# Nanobody substitutions at the interface with a DUF2294 family protein

The target is a DUF2294 family protein from an Actinomycetota bacterium.

Target sequence: MPTDQVHLRGGELNAALASAVVGIYRTHLGRGPSSACTLHNDDVVTVVMREVMTNAERSLAISGSGPDVSNMRRLFQDTMETDFRVAVERLTDRKVVAFISGNSVNPDVAVETFILDAAL

Starting nanobody, numbered sequentially along the chain: QVQLQESGGGLVQAGGSLRLSCAASGSVSSIIINGWYRQAPGKEREFVAGINKVGRTAYADSVKGRFTISRDNDTVYLQMNSLKPEDTAVYYCAAVVLDPDDDDDSEIYWGQGTQVTVSS

Here is the predicted structure of the unmutated complex.
């Protein structure tokens, strides 16, 4: 039996990608964002998440160390990279050739961007 | 709960080396990130180095290439080489804990700190 991935498109693909990324956040960090949405165009997929700050990050923010919060988020995102790649590649039937994480503390937003080897 | 105990601080001449240790006890299997932070008098606490569950590391720019974080079982180390007077601070180990039974966010726990003084 071939391993059939049902290739989702449009809104269903966006929802599946967002759900997968949120689930990976919950697995690694104990909670997910309040909201997530996926945008894709050509070979670019971006999942935008809002209200992602953890208690650990909030504790550091109280100390007034903005760069420390960004480093903590980067470390968390590094723990999730392999899982993100596997999920995105499975759902898109593409290879991820670049992965870019971005964070804003105020507003509380995280972005996970994947560059694929071919257009969707 | 996690308890953290630092050791290895002291007085060292510039250019010298120190190795800090952080022993963890309690719910150590729930630790997903270990880190080192430091605070000099009159300054905010700042991130120094971190190591995540999968062994990936991150470093503050000011220590990159000179400091190495590592983990062996329940003990986390910070090897500090080529020390500068600017590295003088109290060093705190930290642990980010995620307890799947808690359903809640991650929490960060701190040690009591160990003094590092680098003389000219």
């Amino acid at each position: 039996m071939p391993t059939d991935q049902v290739h989702l498109r449009g809104g269903e693909l966006n929802a599946a990608l967002a759900s997968a990324v949120v689930g990976i956040y919950r697995t690694h960090l104990g909670r997910g964002p309040s909201s997530a949405c996926t945008l894709h165009n050509d070979d670019v997929v971006t999942v935008v998440m809002r209200e992602v700050m953890t208690n650990a990050e909030r504790s550091l923010a109280i100390s007034g160390s903005g760069p420390d919060v960004s480093n903590m988020r980067r470390l968390f995102q590094d723990t999730m990279e392999t899982d993100f790649r596997v999920a995105v590649e499975r759902l898109t039937d593409r290879k991820v050739v670049a992965f870019i994480s971005g964070n804003s503390v105020n507003p509380d937003v995280a972005v996970e961007t994947f560059i694929l080897d071919a257009a969707l | 709960q996690v308890q953290l105990q630092e050791s290895g601080g002291g007085l060292v001449q510039a250019g010298g080396s120190l190795r800090l240790s952080c022993a963890a006890s309690g719910s150590v299997s729930s630790i997903i990130i270990n880190g080192w932070y430091r605070q000099a008098p009159g300054k905010e606490r700042e991130f120094v180095a971190g190591i995540n569950k999968v062994g990936r590391t991150a470093y503050a720019d000011s220590v990159k290439g000179r400091f190495t974080i590592s983990r062996d079982n329940d003990t986390v180390y910070l090897q500090m080489n080529s020390l500068k007077p600017e590295d003088t601070a109290v060093y705190y180990c930290a642990a980010v804990v995620l307890d799947p039974d808690d359903d809640d966010d991650s929490e960060i726990y701190w040690g009591q700190g160990t003094q590092v003084t680098v003389s000219s």

Every structure and outcome here reflects a computational prediction of the interface rather than a laboratory measurement.

## CDR3 position 105 and CDR2

The first variant carries D105N. Binder D105, in CDR3, lies against target R31, T54 and N55, forms salt bridges with target R31 and R58, and hydrogen-bonds to the target's N55 backbone. The binder with D105N is predicted to underperform the starting design, which remains the current lead. The variant cannot be placed reliably on the target. Asparagine keeps the size of aspartate but lacks its charge, so the salt bridges probably matter.

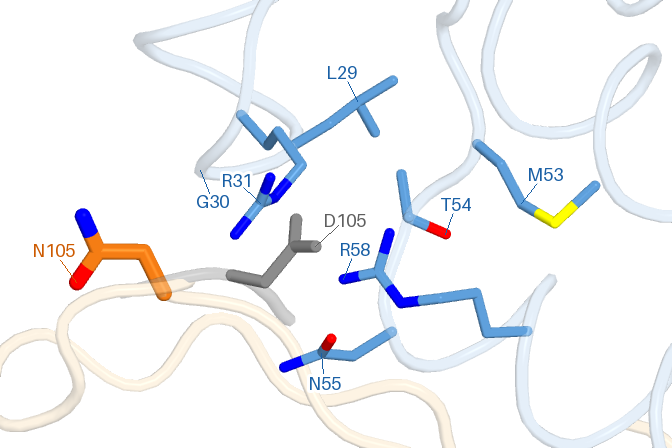
D105N near target R31, T54, N55 and R58, with the old side chain in gray, the new one in orange and target residues in blue. Here and below, any dashes link polar atoms that lie close in one sampled model; the text goes by what most predictions agree on, which may be fewer bonds.

G50S adds a small polar side chain in CDR2, where the glycine only grazes target L75. With this substitution, binding is expected to decrease relative to the current lead. The binding mode becomes uncertain, perhaps because a hydroxyl is a poor partner for the nonpolar leucine.

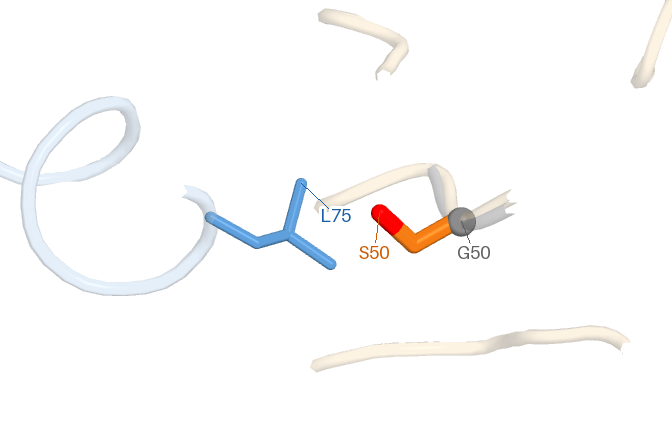
G50S laid onto the earlier design's pose, beside target L75.

N52Y replaces a CDR2 asparagine that rests against target T79. The N52Y variant is predicted to bind the target worse. No dependable placement emerges, so the cause is open, although the ring may be too large to sit against this helix.

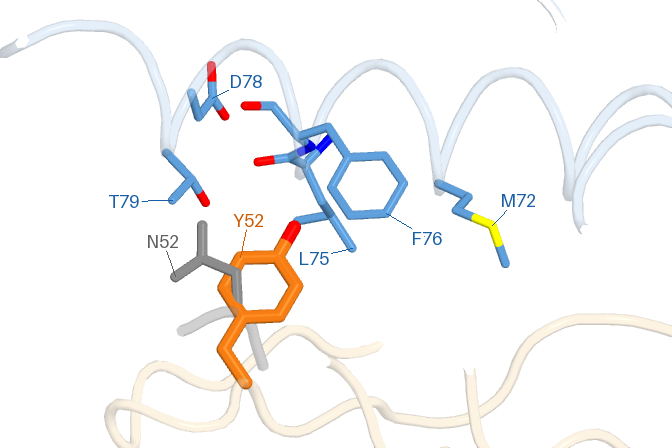
N52Y near target M72, L75, F76, D78 and T79.

D105W exchanges the aspartate that pairs with target R31 and R58 for a large aromatic residue. It makes predicted binding weaker, and the complex is again poorly defined. Tryptophan, like asparagine, offers the arginines no negative charge, and its bulk may add to the cost.

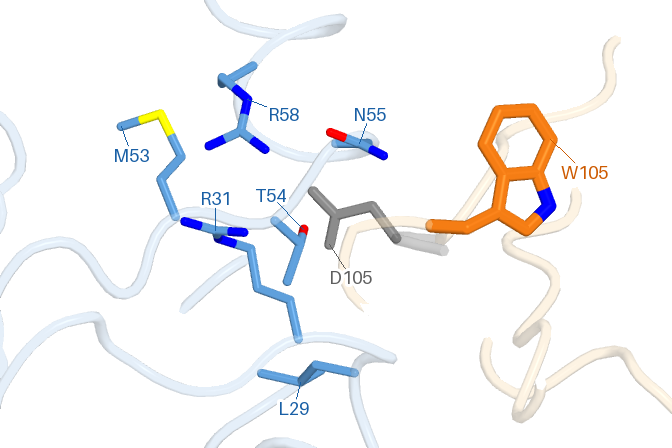
D105W near target R31, T54, N55 and R58.

## CDR3 positions 106 and 98, and CDR2 position 50

S106K changes a CDR3 serine that lightly brushes target L29, T54, N55, A56 and F76. Against the current lead, S106K likely loses on predicted binding. Its position on the target is unresolved. With so many neighbors, this site may have no room for a long, charged side chain.

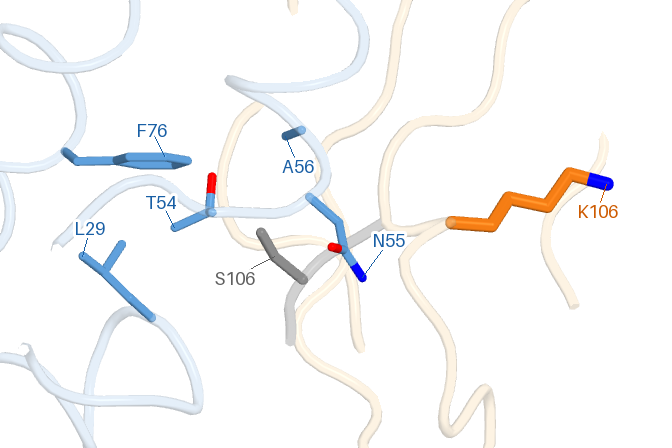
S106K laid onto the earlier design's pose, among target L29, T54, N55, A56 and F76.

G50R puts arginine in place of the binder glycine at the edge of target L75. The binder with G50R is predicted to underperform the current lead, and it has no well-supported binding mode. Both serine and arginine bring polar groups toward a leucine, which may be their shared drawback.

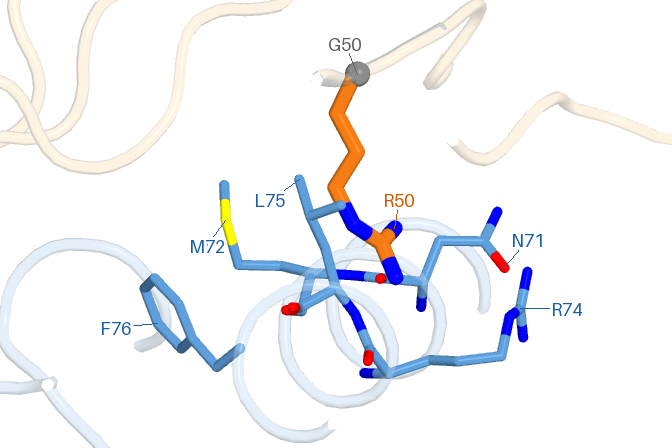
G50R laid onto the earlier design's pose, near target N71, M72, R74, L75 and F76.

S106W introduces the largest side chain where the binder's serine skims target T54, N55 and A56. Binding is expected to decrease relative to the current lead. The prediction does not settle on an arrangement, and crowding is a plausible cause.

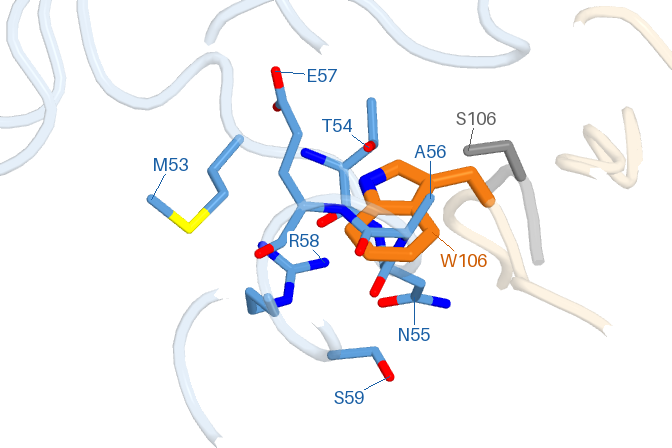
S106W laid onto the earlier design's pose, beside target M53 through S59.

S106F replaces the same serine, whose light contacts include the nonpolar target residues L29 and F76. The S106F variant is predicted to bind worse, and its placement is also unreliable. Since charged and nonpolar replacements fare alike, size is the more likely problem.

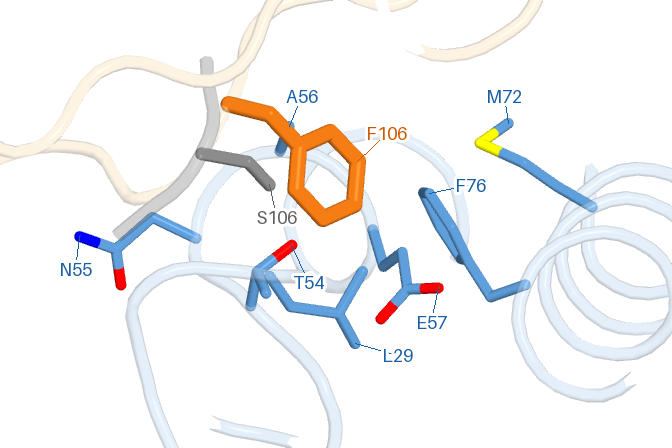
S106F near target L29, T54, N55, A56 and F76.

The next variant combines L98Y and S106Y in CDR3. Binder L98 sits against target H28 and L29, and S106 makes the light contacts already described. Together the substitutions make predicted binding weaker, leaving the starting design as the current lead. The complex is too uncertain to yield contacts. The result fits the other large residues at binder position 106, so it says little about L98Y alone.

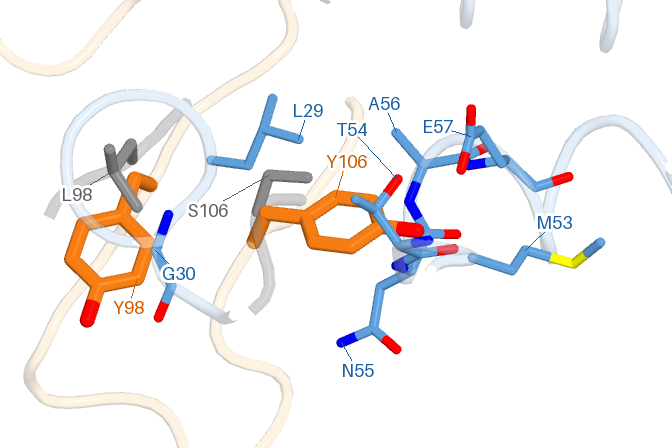
L98Y and S106Y laid onto the earlier design's pose, near target L29, G30 and M53 through E57.

## The acidic stretch and base of CDR3

D103N neutralizes the middle of a run of aspartates in CDR3, at a residue that only just reaches target G30. Against the current lead, D103N likely wins on predicted binding, and it is carried forward. Binder N103 has no persistent target contact, but binder S106 gains a main-chain hydrogen bond with the backbone of target A56. The benefit appears indirect: less repulsion within the acidic loop may help it settle against the target.

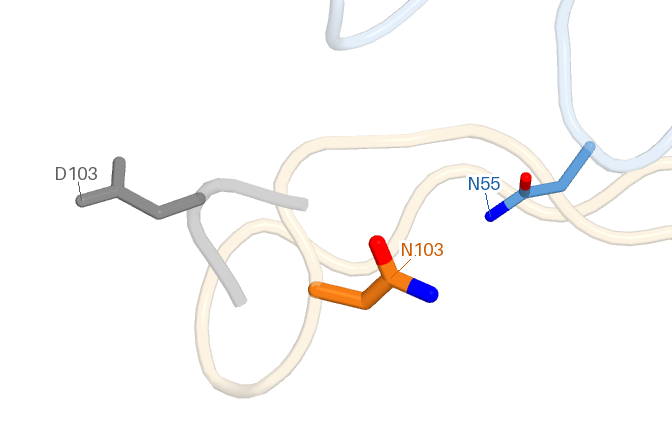
D103N near target N55, with the old binder laid onto the new pose.

V96I adds a methyl group at the base of CDR3, where the valine nestles against target A56, M72 and F76. The binder with V96I is predicted to underperform the current lead. Isoleucine touches the same residues, so the contacts do not explain the decline. Valine may already fill the available space.

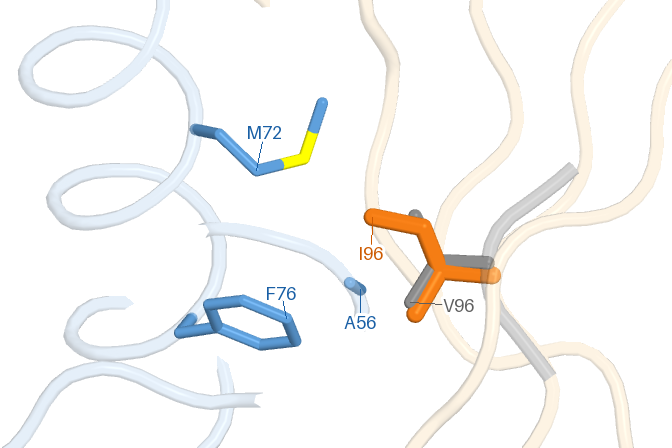
V96I against target A56, M72 and F76.

## The surface around target L75 and D78

G50I and R56K are introduced together in CDR2. Binder G50 grazes target L75, while binder R56 lies along target D78 and forms a salt bridge with target E81. Binding is expected to stay about level with the current lead, and neither substitution is kept.

Binder I50 now contacts target N71 and L75, and binder K56 keeps the D78 contact but loses the E81 salt bridge. Binder A58 also reaches target N71, and binder D105 gains a backbone hydrogen bond with target G30. Meanwhile, binder I33 loses target L75, and the framework loses both the Y37 contact and the F47 backbone hydrogen bond to target D68. Gains and losses may cancel. Binder position 50 can apparently accommodate a nonpolar side chain, at least in this combination.

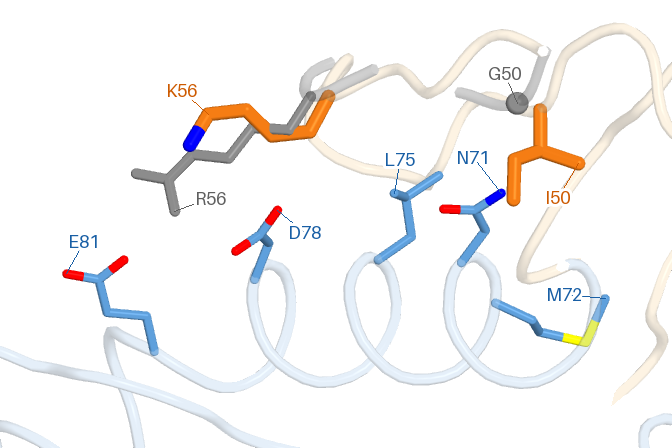
G50I and R56K near target N71, M72, L75, D78 and E81.

The next variant pairs A58R in CDR2 with D104P in CDR3. Binder A58 rests on target L75, and the backbone of binder D104 hydrogen-bonds to that of target R31. The variant is predicted to bind the target better and becomes the current lead, retaining D103N.

The binder's new R58 stretches along target R74 and L75 and forms a salt bridge with target D78, despite the nearby positive charge of R74. Binder P104 gives up the backbone hydrogen bond and only brushes target G30 and R31. Binder N52 trades its packing against target T79 for a hydrogen bond, binder L98 reaches target G30, and binder F47 loses its packing against target D68. The new salt bridge may help, as may a stiffer and less acidic CDR3, but the two effects cannot be separated.

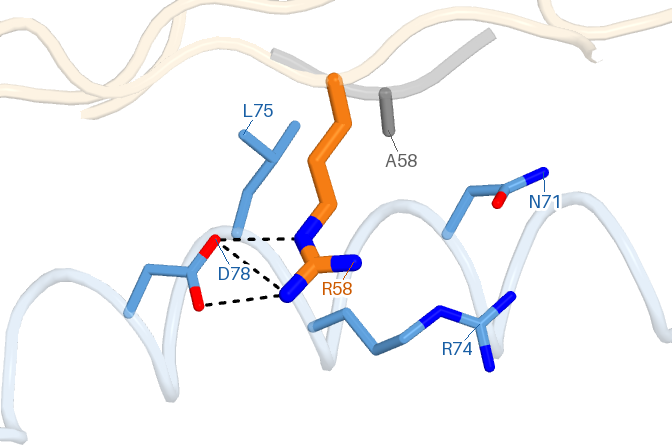
A58R near target N71, R74, L75 and D78.

## CDR3 beside target R31 and N55

D105T replaces the aspartate that still contacts target R31, T54 and N55 and pairs with both target arginines. It makes predicted binding much weaker. Binder T105 keeps contact with target R31 and N55, including the hydrogen bond to the N55 backbone, but loses the T54 contact and both salt bridges. The hydrogen bond alone therefore seems insufficient, which again points to the negative charge.

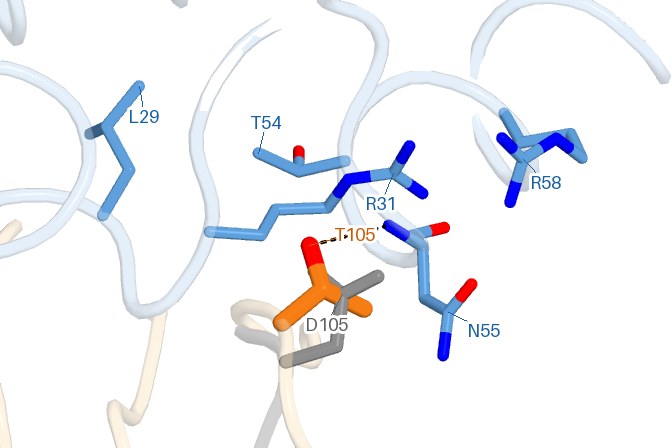
D105T near target L29, R31, T54, N55 and R58.

P104H and D105S change adjacent residues: the proline that brushes target G30 and R31, and the salt-bridging aspartate. Against the current lead, the pair likely loses on predicted binding. Binder H104 makes the same light contacts as proline, while S105 keeps and loses the same interactions as threonine. Binder L98 also loses target G30, and binder S106 loses a hydrogen bond to target T54. The missing carboxylate is a plausible cause, though a contribution from histidine cannot be excluded.

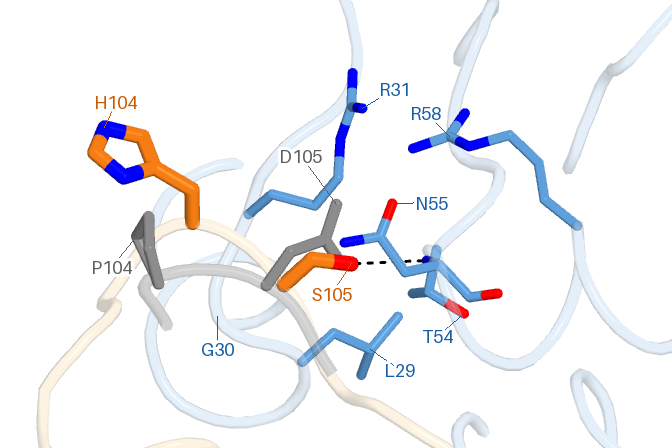
P104H and D105S near target L29, G30, R31, T54, N55 and R58.

E107Y replaces a CDR3 glutamate that lies against target N55 and hydrogen-bonds to it. The binder with E107Y is predicted to outbind the current lead, and the substitution is kept. Tyrosine preserves the packing against N55 without the hydrogen bond. Neighboring binder S106 gains hydrogen bonds to the backbones of target L29 and N55, and it now packs against target T54 instead of hydrogen-bonding to it. Binder L98 loses target G30. The ring, or the removal of another negative charge, may seat the loop more closely.

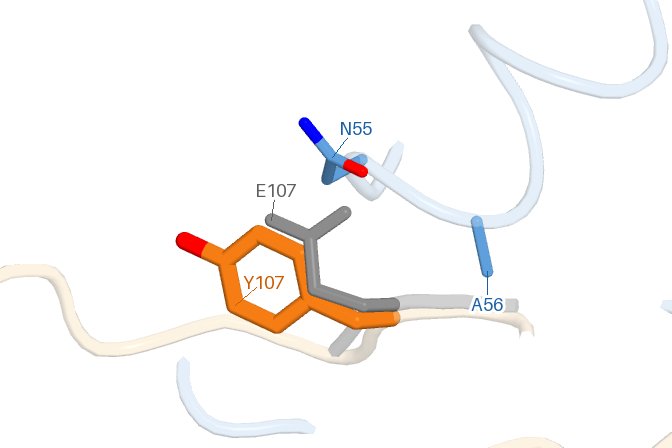
E107Y beside target N55 and A56.

## The whole interface

The best design overall carries A58R, D103N, D104P and E107Y. It is predicted to bind far better than the starting design, with a confidently modelled interface.

Final nanobody: QVQLQESGGGLVQAGGSLRLSCAASGSVSSIIINGWYRQAPGKEREFVAGINKVGRTRYADSVKGRFTISRDNDTVYLQMNSLKPEDTAVYYCAAVVLDPDDNPDSYIYWGQGTQVTVSS

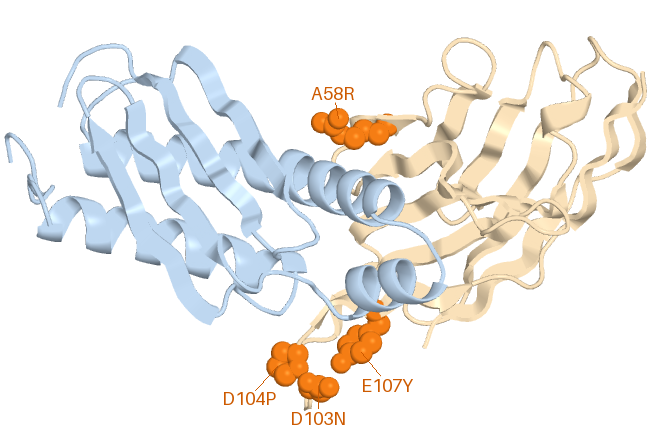
The final complex, with the target in pale blue, the binder in pale orange and side chains that differ from the start as orange spheres.

The predictions favor nonpolar coverage of the target's helices. Binder I32 and I33 cover the patch formed by target L75 and F76, V96 fits against A56, M72 and F76, and L98 meets H28 and L29. Binder Y37, I108 and W110 surround target L60, while F47 holds D68 and N71. Few of these binder positions are varied, but valine is preferred to isoleucine at 96. In CDR2, the favored design sets binder R56 and R58 against target D78, with R56 also reaching E81, and keeps N52 for hydrogen bonds to target T79 and the L75 backbone.

In CDR3, the predictions favor aspartate at binder position 105, beside target R31 and N55. Every replacement tried fares worse, although the final model no longer shows its salt bridges. They also favor a small serine at 106, which makes backbone hydrogen bonds with target L29, N55 and A56. The surrounding acidic residues appear dispensable, with asparagine favored at 103, tyrosine at 107, and proline at 104 in combination with A58R. The changes to avoid are loss of the carboxylate at 105, large side chains at 106, tyrosine at 52, and serine or arginine at 50.